Tuning a nanobody against Clostridium Cas2

The target is Cas2 from Clostridium, a CRISPR-associated protein. The site centers on a strand around its conserved-length stretch of exposed backbone, flanked by helices and loops, with several aromatic side chains nearby. The binder is a 124-residue nanobody, numbered sequentially along its chain. All structures and outcomes here are computed, not measured.

Target: MNVYLITYHLDHHQHDENDNLSRKIKSLGSWGHVMPSAWIVTTSMTSEEIKSSIETVIEANTLFFISKITPDHAGFLHKGALPWISECVNKDSESSDS

Starting nanobody: QVQLVESVGGLVQPGDSLRLSCAASGPSFSKLTIAWFRQVPGKEREFVSHIERDGDTYYADSVEGRFTISRDSAKRTVYLQMNTLAPEDTAAYYCAALKSEFLIKGSPDIYDSWGQGTLVTVSS

Initially, the nanobody's CDR3 loop pairs with the strand at the target's Trp31 and His33 and reaches the target's His78 through Trp84, while CDR2 meets the target's Lys26. Each variant is built on and compared with the incumbent, the best design so far.

The swaps F102D and L103N, both in CDR3, are predicted to impair binding severely. Phe102 rests on the target's His33, Val34 and His78, and Leu103 on its Trp31; the variant has no reliable pose. Small polar groups probably cover this patch poorly.

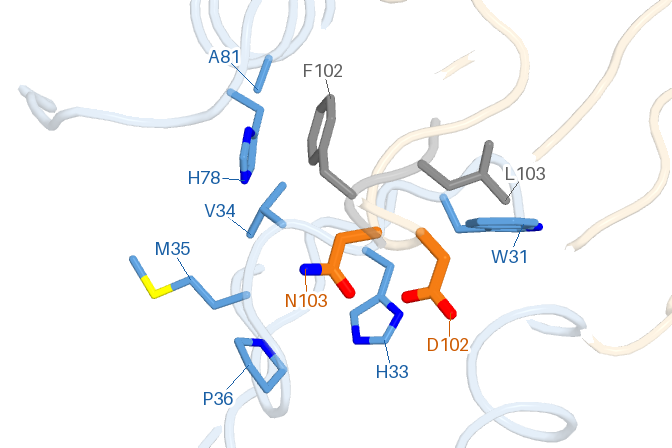
F102D and L103N laid onto the earlier pose near target Trp31 and His33, with old side chains gray, new ones orange and target residues blue. These views use one predicted model apiece and draw its polar contacts as dashes; some don't hold up in repeat predictions, and the text doesn't count them.

With I104W and Y111D, predicted affinity falls steeply. Ile104 nestles among the target's Gly32, Ala81 and Trp84, and Tyr111's backbone hydrogen-bonds to its Lys79. No credible pose remains. Tryptophan may be too bulky, though the aspartate could also be responsible.

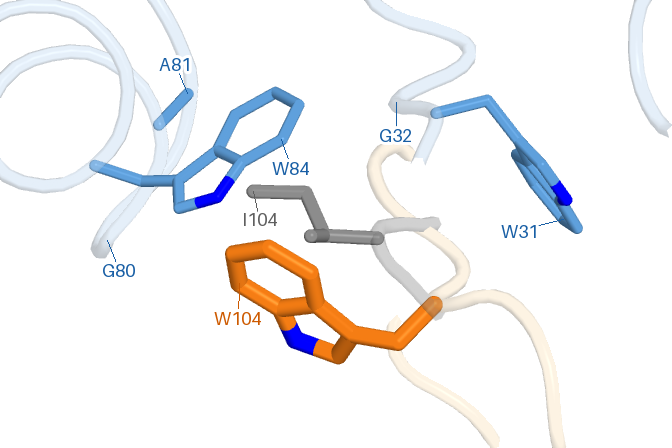
I104W beside target Gly32, Ala81 and Trp84.

F102L alone is superior by the score. Leucine keeps the target's His33 and His78, trades Val34 for Met35, and adds a backbone hydrogen bond to His78. A branched hydrophobe evidently can replace the ring here. This variant becomes the incumbent.

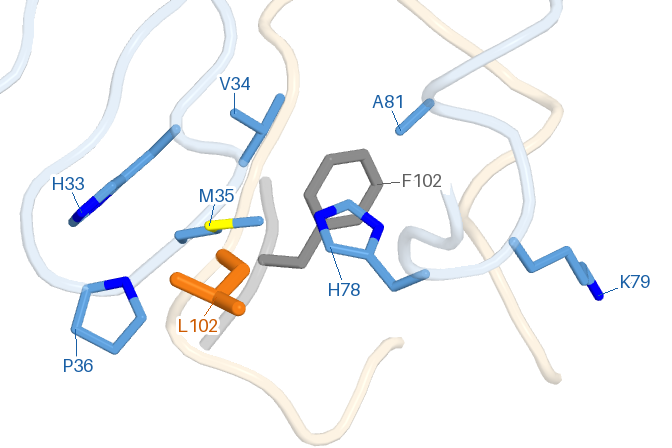
F102L with target His33, Val34, Met35 and His78.

L103V with D109L is predicted to improve binding greatly. Valine preserves the packing on the target's Trp31 and the backbone bond with its His33. Asp109 only grazes the target's Lys79 and Gly80, whereas Leu109 lies against its Pro83. That nonpolar contact, perhaps helped by valine's liking for strands, may outweigh the lost salt bridge from binder Asp112 to Lys79. Both swaps carry forward.

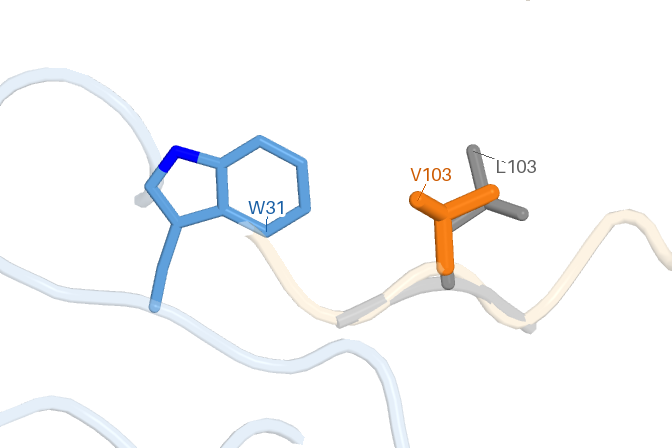
L103V next to target Trp31.

Combining I104P and I110L is far inferior by the score. Ile104's niche and Ile110's contact with the target's Gly80 give way to an uncertain pose. Proline restricts the backbone and could distort the strand pairing on either side of it.

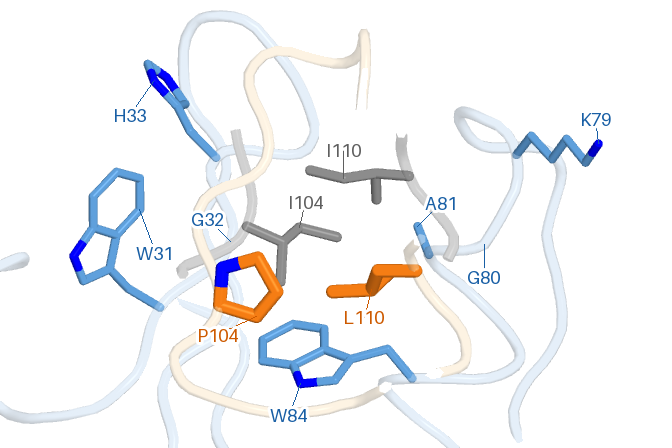
I104P and I110L near target Gly32, Gly80, Ala81 and Trp84.

Predicted affinity falls sharply with Y58K and I110L, and again no dependable pose emerges. In the incumbent, CDR2's Tyr58 hydrogen-bonds to the target's Lys26 and leans on Lys26 and Trp31. A lysine there could repel Lys26, but I110L recurs too, so the cause is unresolved.

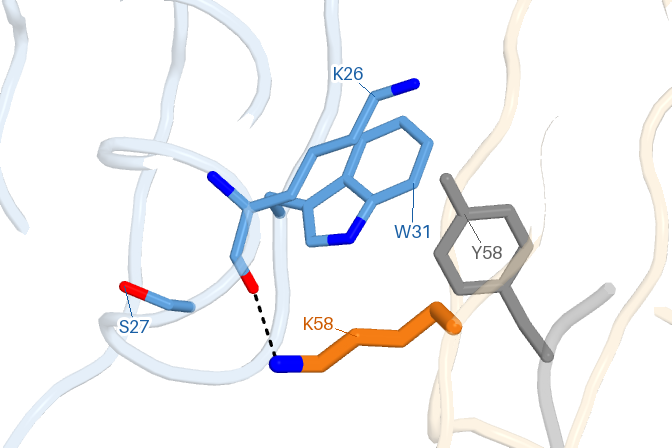
Y58K near target Lys26 and Trp31.

Y58E with V103L is predicted to impair binding. Glu58 touches the target's Trp31 but loses Lys26, which pairs with binder Asp56 instead. Leu103 makes the same contacts as valine. Elsewhere, Leu102 reaches the target's Pro36 and Asp112 regains its salt bridge, while binder Ser107 leaves Trp84. Added salt bridges evidently do not guarantee a gain.

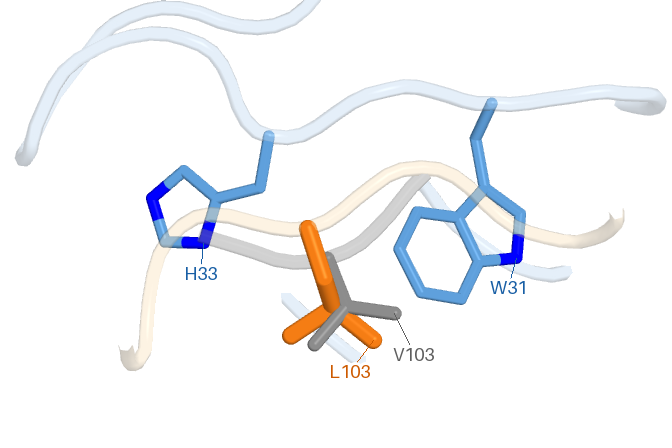
V103L beside target Trp31 and His33.

The modest-looking pair I110V and Y111F is much inferior by the score. Val110 still sits on the target's Gly80, but Phe111 loses the backbone bond to its Lys79 and only brushes that residue. Since phenylalanine has the same backbone, the loop has probably shifted. New backbone bonds from binder Glu101 and Leu102 to the target's His33 and His78, respectively, do not compensate.

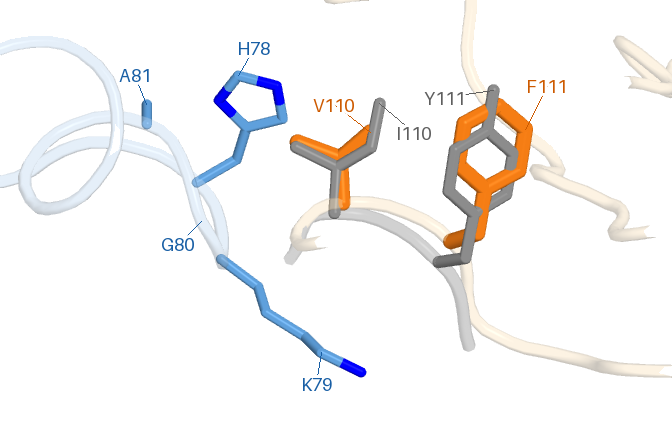
I110V and Y111F along target His78 through Ala81.

With L102I and K105S, predicted affinity falls. Ile102 adds the target's Val34 to leucine's contacts, and Ser105 keeps lysine's hold on the target's Trp31 while adding a hydrogen bond to its backbone. Meanwhile, the target's Lys26 leaves Tyr58 for Asp56. These contacts do not clearly explain the decline.

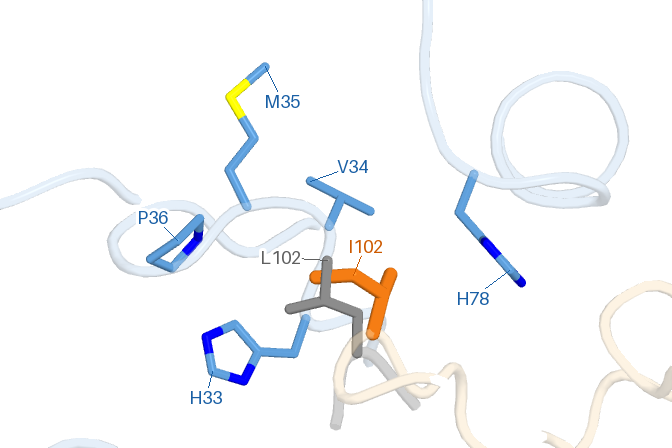
L102I against target His33 through Pro36 and His78.

S100A plus L102F is predicted to impair binding heavily. Ser100's faint touch on the target's His78 disappears, while Phe102 retains leucine's contacts and adds the target's Pro36. So small a loss hardly explains the result; serine may help shape CDR3.

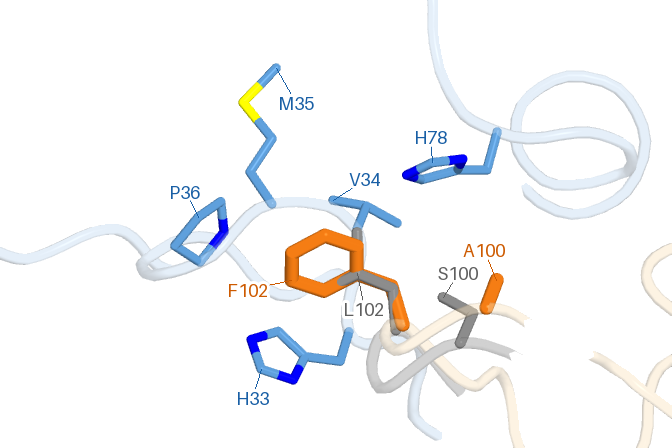
S100A and L102F near target His33, Met35, Pro36 and His78.

The variant carrying V103T and K105Q is inferior by the score. Both new residues keep their backbone pairing and their packing on the target's Trp31, and Gln105 adds a hydrogen bond to its backbone. The contacts offer no clear reason, though threonine's hydroxyl may suit the aromatic ring less than valine's methyl.

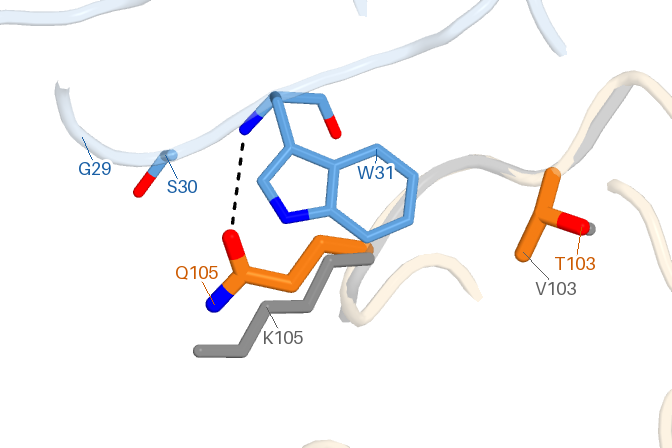
V103T and K105Q beside target Ser30 and Trp31.

E52T and I104N together make predicted affinity fall a long way, leaving no trustworthy pose. The first removes the CDR2 carboxylate paired with the target's Lys26; the second puts a polar amide into the niche by its Ala81 and Trp84. Either could be costly.

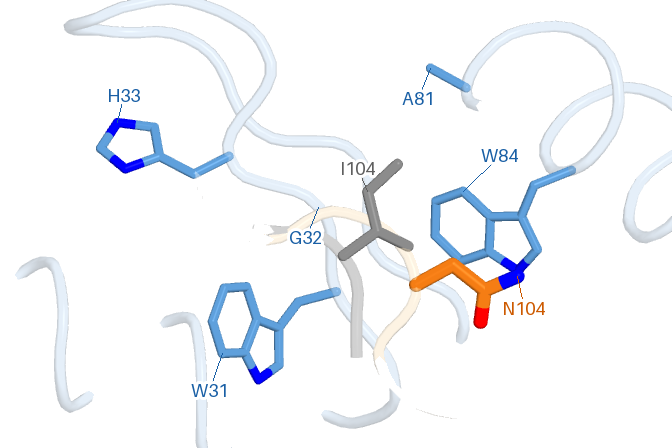
I104N among target Gly32, Ala81 and Trp84.

Y58A with L102F is predicted to improve binding. Ala58 has no lasting target contact, and Asp56 forms a salt bridge with the target's Lys26 as the tyrosine goes. Phe102 adds the target's Val34 and Pro36 to His33, Met35 and His78. Given the earlier results for this ring, its value seems to depend on the surrounding residues. The pair becomes the incumbent.

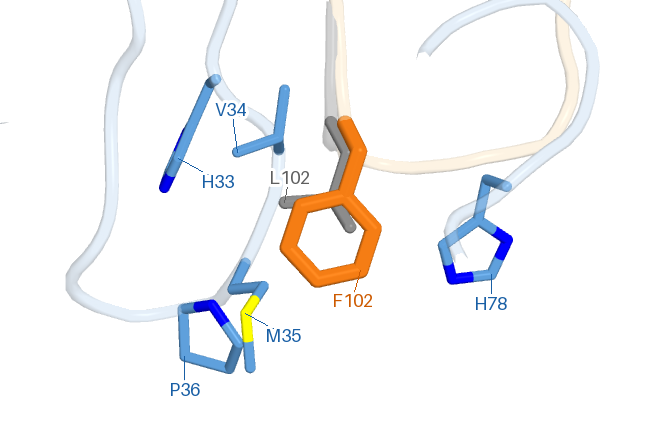
L102F against target His33 through Pro36 and His78.

By the score, H50Y with I104T is far inferior. CDR2's His50 packs against the target's Trp31 in the incumbent, but the variant cannot be placed with confidence. Tyrosine may crowd that ring, and threonine is smaller and more polar than Ile104.

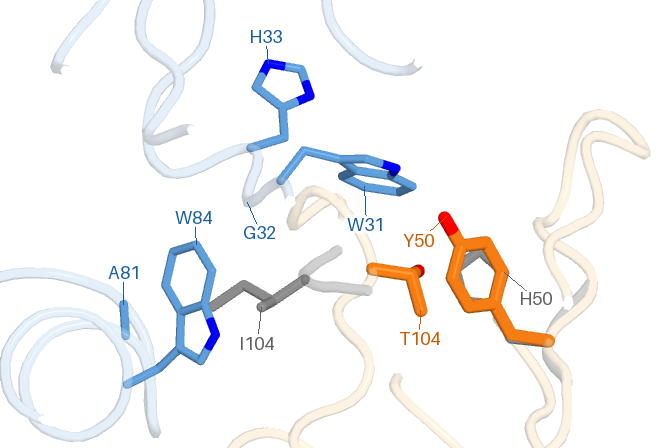
H50Y and I104T laid onto the earlier pose near target Trp31, Ala81 and Trp84.

D56W and F102L leave predicted affinity essentially unchanged. Trp56 exchanges the salt bridge for packing on the target's Arg23 and Lys26, while Leu102 gives up its Val34 and Pro36 contacts. The effects may cancel, or both may be small. The incumbent stays.

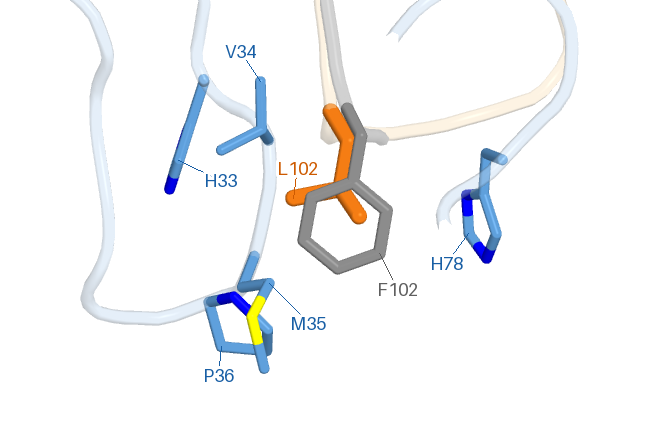
F102L beside target His33, Met35 and His78.

Predicted affinity falls drastically with I104T and L109G, and the pose is uncertain. Threonine again replaces the isoleucine beside the target's Trp84, and glycine removes the side chain covering its Pro83. Both strip away nonpolar surface, and glycine may also loosen the loop.

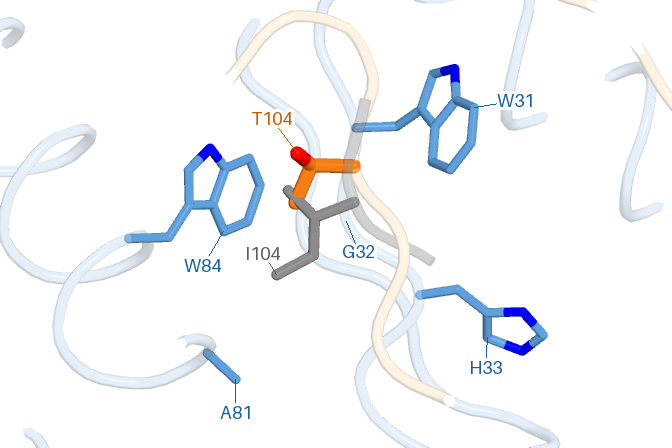
I104T near target Gly32, Ala81 and Trp84.

The best design overall carries Y58A, L103V and D109L, with position 102 back at phenylalanine. It is far superior to the start by the score, and its modelled interface is confident.

Final nanobody: QVQLVESVGGLVQPGDSLRLSCAASGPSFSKLTIAWFRQVPGKEREFVSHIERDGDTAYADSVEGRFTISRDSAKRTVYLQMNTLAPEDTAAYYCAALKSEFVIKGSPLIYDSWGQGTLVTVSS

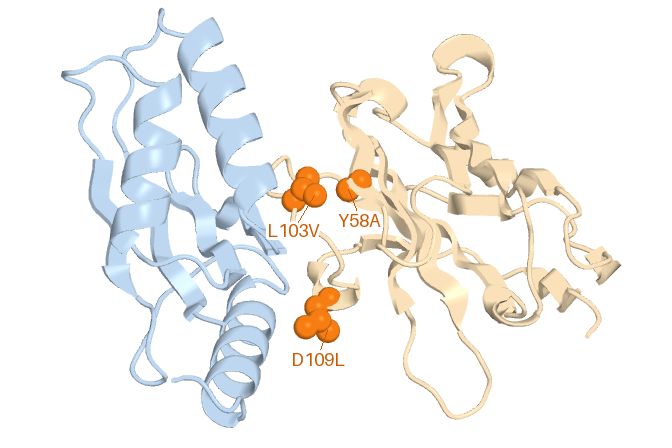
The final complex, with the target pale blue, the binder pale orange and side chains that differ from the start as orange spheres.

The predictions favor a CDR3 that pairs its backbone with the target's strand through Val103 and Lys105 and surrounds that pairing with nonpolar contacts. Position 102 suits phenylalanine or leucine against the target's His33, Met35 and His78. Valine at 103 covers Trp31, and leucine at 109 covers Pro83, though their gain was only seen together. Ile104 looks especially worth keeping beside Gly32, Ala81 and Trp84: every variant replacing it loses a reliable pose, although each has a second swap.

The predictions also favor retaining Ser100, Ile110 and Tyr111. In CDR2, His50 meets the target's Trp31, and acidic Glu52 and Asp56 meet its Lys26, with alanine sufficing at 58 and tryptophan apparently tolerated at 56. Avoid polar residues at 102 through 104, proline or extra bulk at 104, and charge at 58, and do not assume that another hydrogen bond or salt bridge will raise predicted affinity.